Biochemist: The target is a bacterial Pleckstrin homology domain-containing protein from Bacillota: MGRKVLFTEEALILKLTGALSLFALKKEIRIPYKAIEDAFVGYFKAPMWMLKMPGTAIPLLNIYEGTFRYRKEWYFLSYEHKVPLVNLELDGSQKYKHIIFEMQNPQEILDELSKRL

The starting antibody Fv is: VH: DVQLQESGPSLVKPSQTLSLTCSVTGDSKSASRISWIRKFPGNRLEYMGFVTYSGFQQYNPSLKSRISITRDTSKNQYYLDLNSVTTEDTATYYCANSPFDYWGQGTLVTVSA VL: DIVLTQSPATLSVTPGNSVSLSCRASQSVSRSLHWYQQKSHESPRLLIKYASKLMSGIPSRFSGSGSGTDFTLSINSVETEDFGMYFCQQKIEEPTTFGGGTKLEIK

A model of the two together, with the target as the first chain:
């Protein structure tokens, strides 16, 4: 399944390709560097009562793709495995407060992102 | 600006639960993630964990079995509970916001029989 | 966990001289290394984020450098208000961890 990250001058762009874009009902997310309050690699367990708005969740398979709402905050989730994920916490200027996604090498994403923060 | 202030007992007996409150005031329109950090005698800092405005928590694995961080958004207060304390939990406890640019003044908690 | 080793543990300096404080990580933290100052009876204060970005309101005599595993906090022309503890912190992976600190004291 395809996730790509592009680093532009002002923003990180997360692109979803193939089936992931269908499950998430979204092809890409633009995240301005100035909006990022925190970025780290860590585990995430989705709360039990997240609302899909819109997205795909198969909790028994740990599959979460798309836009979710939980206790008045918007989450963008894109992961399928119980592995360390890229976690981005935003400052409230964007729709999403939390953007959490799986990458083959999440540390490389953080390495590149840290140069721009 | 955001102001944080820790409160709670300064003395706790071994095997009991240490309970602290972080009161948040000021202009924090977007809810910040609140973290708890403690400083031991000898100046070692240990990150304990956080809770977000929505109530999502993450804990330092070293404390996972004993720690609970919760919040009450109607009071704008955040709570730390640390179970089964020993004298090794004697420390100054701080709360801080997400980017760690605002910290409370700290509260010393002594665990002694 | 990522271990941060700060050296020296104590650094004695005469006001007006310059100093450098070291922080070494047990594995690469890229540029996600942050510096704090804690004066006596005060809370920690964030000085520098992402190795080299000076926080607003921090005097320009403070600077940071490094990437990967080796990081330095430099203070040009130390002033009496600068004495206290200095901590480094990594935030690249959970759990975030702190160094053991360097005490900057008057010579």

Where do they meet?

Structural biologist: The heavy chain covers target strands and loops around D38, F44 and E73. The light chain pairs its backbone with V41 and follows the helix from Q107 toward L117. H: and L: mark antibody residues, numbered sequentially along each chain; target residues have no prefix. All structures and outcomes are computed, so experiments might disagree.

Biochemist: What do H:P99K and L:E94M do?

Structural biologist: Predicted affinity increases, and this variant becomes the template. In CDR-H3, lysine reaches E37, where proline had no lasting contact. In CDR-L3, methionine keeps glutamate's F40 contact and backbone bond to V41. Both plausibly help, offering positive charge near an acid and a nonpolar chain beside a ring.

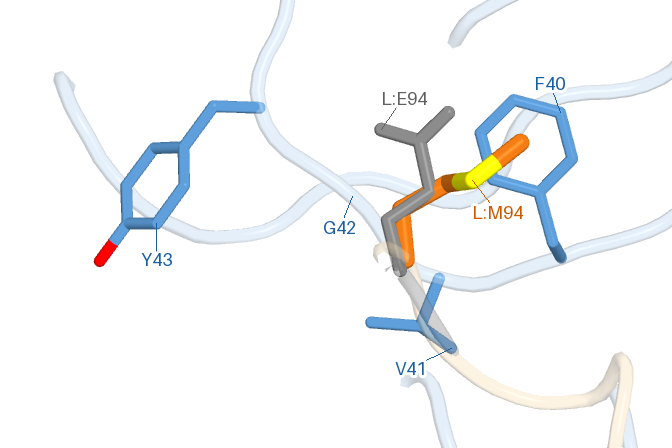
L:E94M near F40 and V41, with the old side chain gray, the new orange and target residues blue. The close-ups each come from a single predicted structure, whose polar contacts are dashed; the text goes by what most predictions agree on, which may be fewer bonds.

Biochemist: And H:S54N, in CDR-H2?

Structural biologist: It is predicted to be harmful. Serine touches Y70 and hydrogen-bonds to E73 and Y75. Asparagine keeps the E73 bond and meets R71 but loses both tyrosines, suggesting that a small hydroxyl fits better.

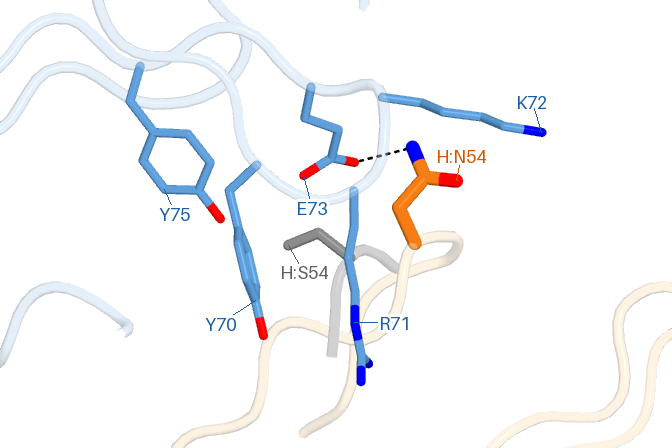
H:S54N with Y70, R71, E73 and Y75.

Biochemist: How about H:S98F, in CDR-H3?

Structural biologist: That is a large predicted loss. Serine only grazes E37, D38 and E89, while phenylalanine presses against D38 and F40. A bulky nonpolar ring probably crowds this acidic patch.

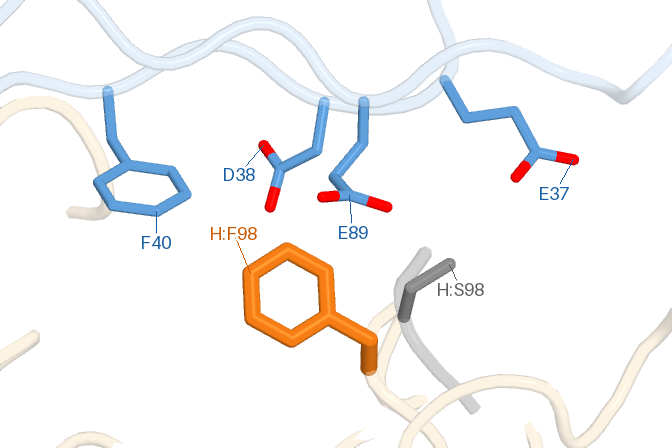
H:S98F with E37, D38, F40 and E89.

Biochemist: What about H:S54E with L:S32Y?

Structural biologist: The pair is inferior by the score. Glutamate bonds to Y70, Y75 and H98, but replaces serine's bond to E73 with a likely charge repulsion. In CDR-L1, tyrosine engages L110 and S114, where serine merely brushed S114. Elsewhere, H:R33 loses E89 and L:R31 loses K115, so the blame is uncertain.

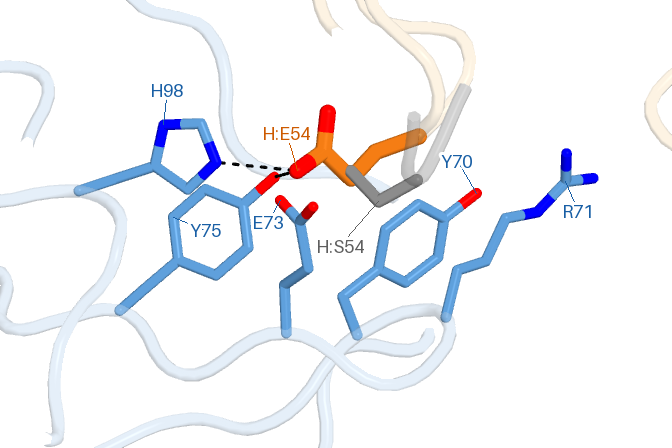
H:S54E with Y70, E73, Y75 and H98.

Biochemist: And L:R31Y with L:I92T?

Structural biologist: This variant is more likely to bind, by the model, and is the new template. In CDR-L1, tyrosine lies against S114 and K115 as arginine did, with a backbone bond to S114 and no positive charge beside the lysine. In CDR-L3, threonine keeps the V41 pairing and trades isoleucine's contacts with Q107 and L110 for a hydrogen bond to Q107. H:Y53 also gains contact with E73. Either mutation could be responsible.

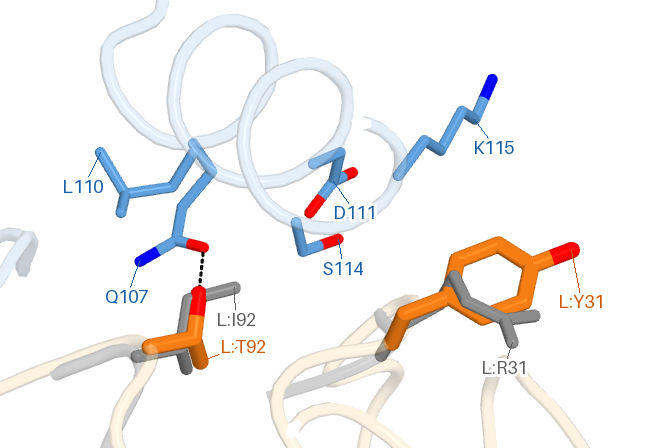
L:I92T and L:R31Y with Q107, L110, S114 and K115.

Biochemist: How do H:Y53F and L:Y31W fare?

Structural biologist: Predicted affinity decreases. Without its hydroxyl, the CDR-H2 ring keeps E73 but loses K72. Tryptophan simply repeats tyrosine's helix contacts. Elsewhere, H:R33 fits less closely against D38, H:S98 loses a bond to E37, and L:S30 shifts its bond from D111's backbone to the side chain.

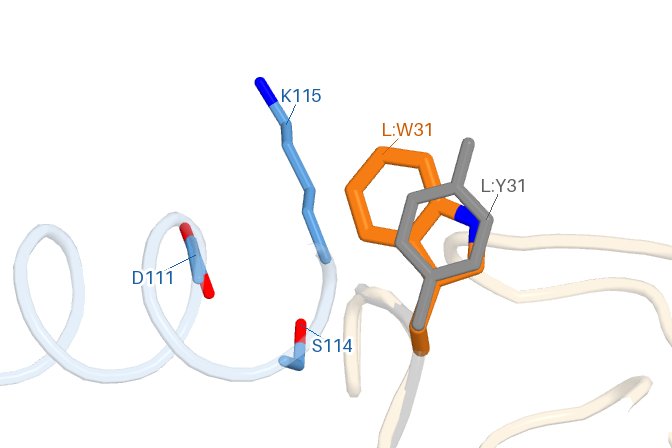
L:Y31W with D111, S114 and K115.

Biochemist: And H:Y53M with L:S30T?

Structural biologist: They are predicted to be very harmful. Methionine loses K72 and scarcely reaches E73. In CDR-L1, serine bonds to S114 and the D111 backbone; threonine exchanges those for a bond to D111's side chain. L:T92 sits closer against Q107, evidently without compensating.

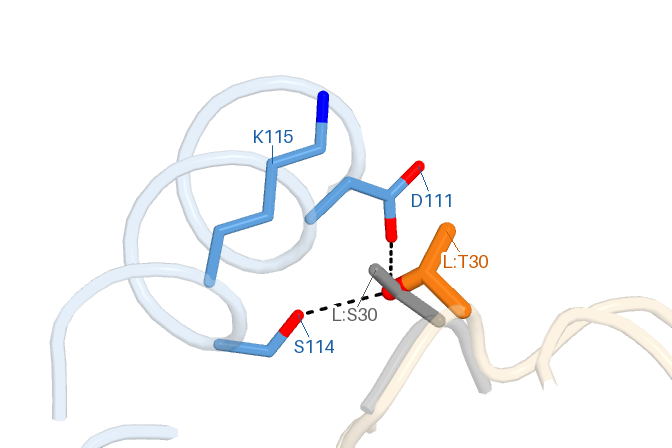
L:S30T with D111, S114 and K115.

Biochemist: What does H:F56I do, in CDR-H2?

Structural biologist: It brings a predicted gain and joins the template. Phenylalanine touches only F44, whereas isoleucine nestles among F44, P47, Y70 and Y75. The compact, branched chain seems to fit this hydrophobic pocket better than a flat ring. H:S32 also gains a hydrogen bond to K97.

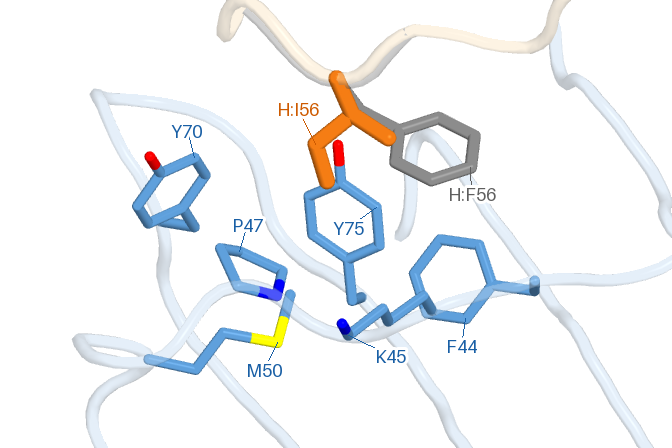
H:F56I with F44, P47, Y70 and Y75.

Biochemist: What about L:Y50F with L:K91R?

Structural biologist: They are predicted to be harmless, with no clear gain, so the template stays. The CDR-L2 ring covers S114 and L117 with or without its hydroxyl. In CDR-L3, arginine loses lysine's salt bridge to D38 at surprisingly little apparent cost, perhaps because positive charge remains nearby.

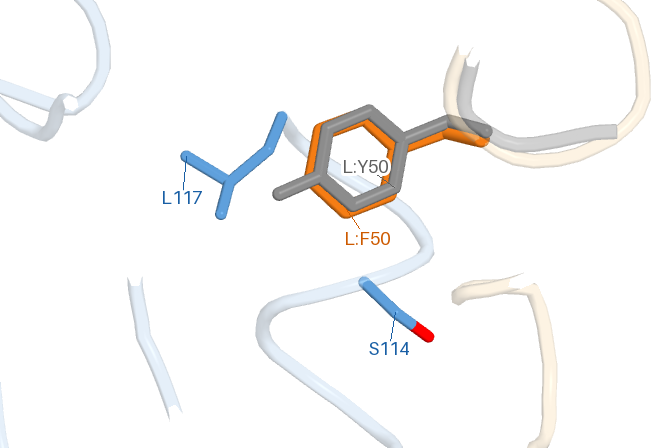
L:Y50F with S114 and L117.

Biochemist: And H:S32I, H:Q57P and L:E93Q together?

Structural biologist: This variant is superior by the score, and all three carry forward. The contacts do not explain why. Isoleucine in CDR-H1 gives up the K97 bond, position 57 in CDR-H2 stays clear of the target, and glutamine in CDR-L3 only skims the surface, much as glutamate did.

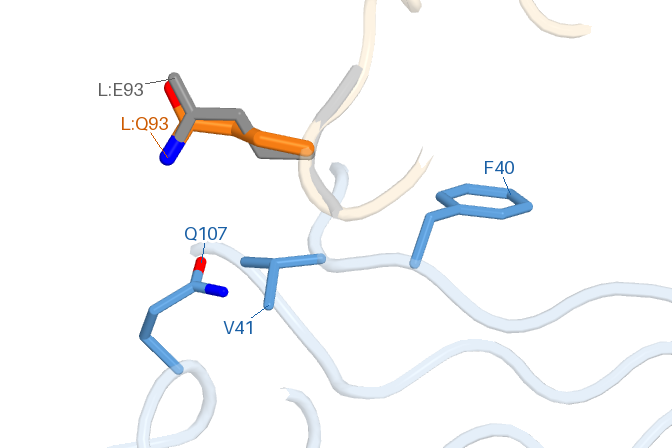
L:E93Q with F40, V41 and Q107.

Biochemist: How about H:K99S with L:K91V?

Structural biologist: Predicted affinity decreases sharply. Serine loses E37, and valine cannot form the salt bridge to D38. H:S54 and H:Q58 also shed contacts. Removing both positive charges facing these acids is the likely cause, though their shares are unknown.

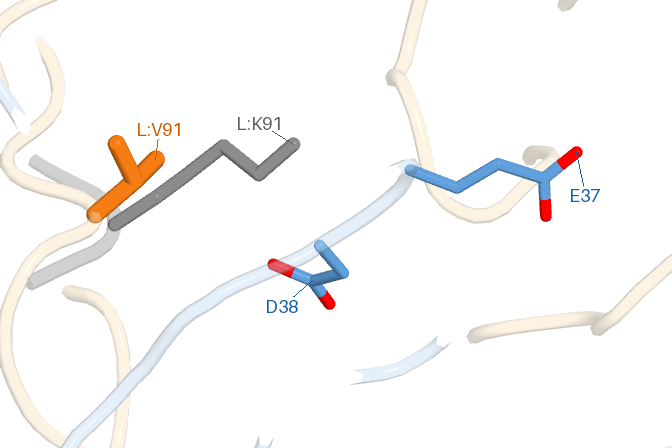
L:K91V with E37 and D38.

Biochemist: And H:A31E with L:T92K?

Structural biologist: The variant is less likely to bind, by the model. In CDR-H1, glutamate puts negative charge near E73, which alanine hardly touched. Lysine keeps the V41 pairing, lies along Q107 and L110 and forms a salt bridge with D111, but loses threonine's Q107 bond. That loss or the repulsion may outweigh the new bridge.

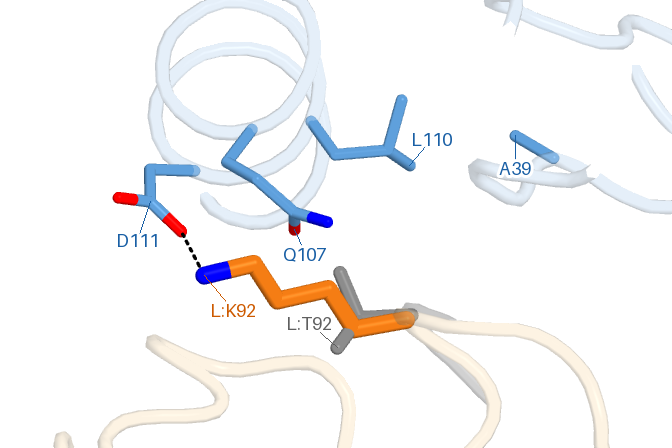
L:T92K with Q107, L110 and D111.

Biochemist: What happens with H:Y53I and L:S30P?

Structural biologist: The predicted loss is large. Isoleucine retains E73 but not K72. Proline still touches D111 but, lacking a hydroxyl, loses serine's bonds to the helix. H:S54 loses some hold on R71 and E73, and H:S98 its bond to E37.

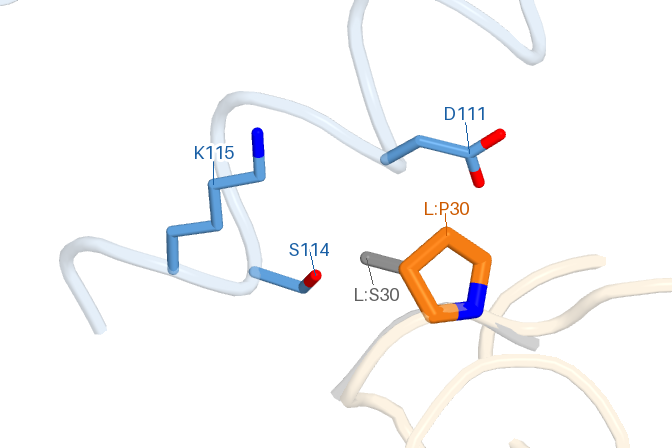
L:S30P with D111, S114 and K115.

Biochemist: And H:Y53I with L:S30Y?

Structural biologist: This pair is far inferior by the score. Isoleucine now hardly reaches E73. Tyrosine rests on D111 without serine's bonds, presumably because its hydroxyl sits too far out. H:S54 again loses R71, and H:S98 its E37 bond. The shared H:Y53I could explain part of both results.

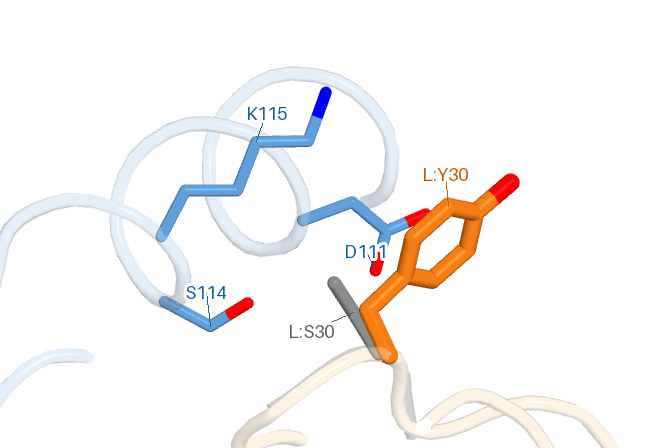
L:S30Y with D111, S114 and K115.

Biochemist: What about H:F50Y with H:Y53T, both in CDR-H2?

Structural biologist: Predicted affinity decreases. Either ring at position 50 meets F40. Threonine hydrogen-bonds to E73 but gives up tyrosine's broader contact with K72 and E73. Neighboring H:S54 loses R71 and an E73 bond, and H:Q58 leaves F40, suggesting a disturbed loop.

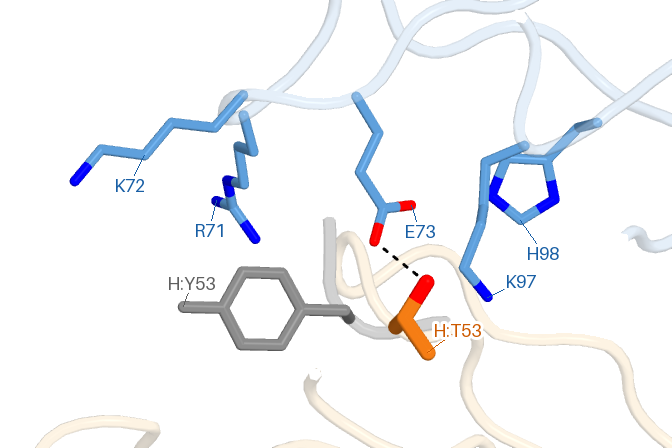
H:Y53T with R71, K72 and E73.

Biochemist: And H:Q58M, in CDR-H2?

Structural biologist: Predicted affinity is essentially unchanged, and the template stands. Methionine keeps the F40 contact but loses glutamine's bond to N87, so that bond appears dispensable or offset by nonpolar contact.

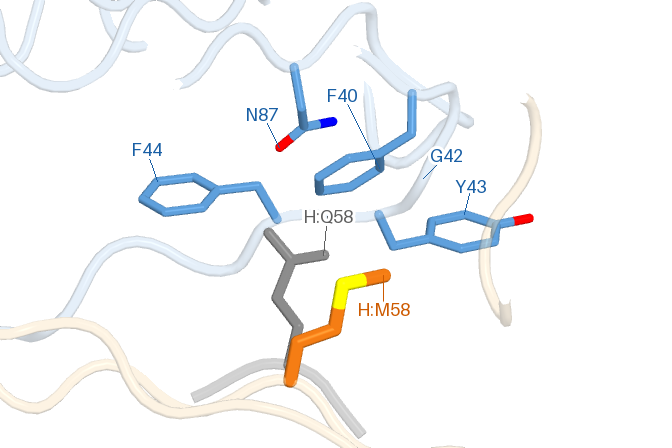
H:Q58M with F40 and N87.

Biochemist: Which design comes out best?

Structural biologist: The one carrying H:S32I, H:F56I, H:Q57P, H:P99K, L:R31Y, L:I92T, L:E93Q and L:E94M. It is far superior to the start by the score, with a confidently predicted interface: VH: DVQLQESGPSLVKPSQTLSLTCSVTGDSKSAIRISWIRKFPGNRLEYMGFVTYSGIPQYNPSLKSRISITRDTSKNQYYLDLNSVTTEDTATYYCANSKFDYWGQGTLVTVSA VL: DIVLTQSPATLSVTPGNSVSLSCRASQSVSYSLHWYQQKSHESPRLLIKYASKLMSGIPSRFSGSGSGTDFTLSINSVETEDFGMYFCQQKTQMPTTFGGGTKLEIK

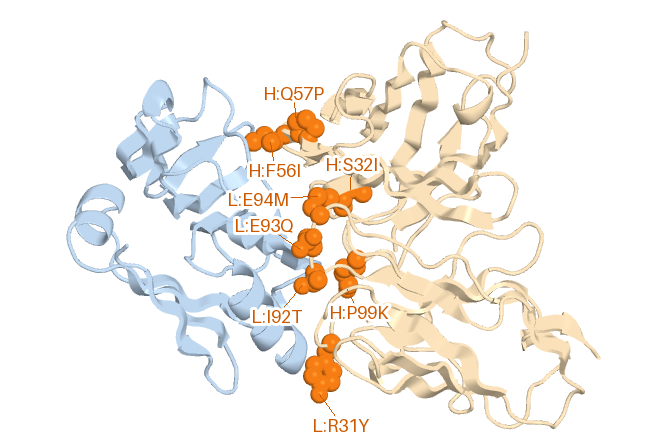
The whole final complex, with the target pale blue, the binder pale orange and side chains that differ from the start as orange spheres.

Biochemist: So what does this target want from a binder?

Structural biologist: The predictions favor positive charge facing E37 and D38, from H:R33, H:K99 and L:K91, with small, polar H:S98 alongside. They favor branched H:I56 in the F44 pocket, nonpolar H:F50 and L:M94 against F40, and CDR-L3 backbone pairing with V41. Small hydroxyls suit H:S54 at E73 and Y75, L:S30 at D111 and S114, and L:T92 at Q107. Rings suit H:Y53 beside K72, and L:Y31 and L:Y50 along the helix end.

They disfavor a bulky ring at H:S98, acids near E73, larger residues at H:S54 and removing both lysines. Replacing H:Y53 or L:S30 also looks unfavorable, although neither is ever changed alone.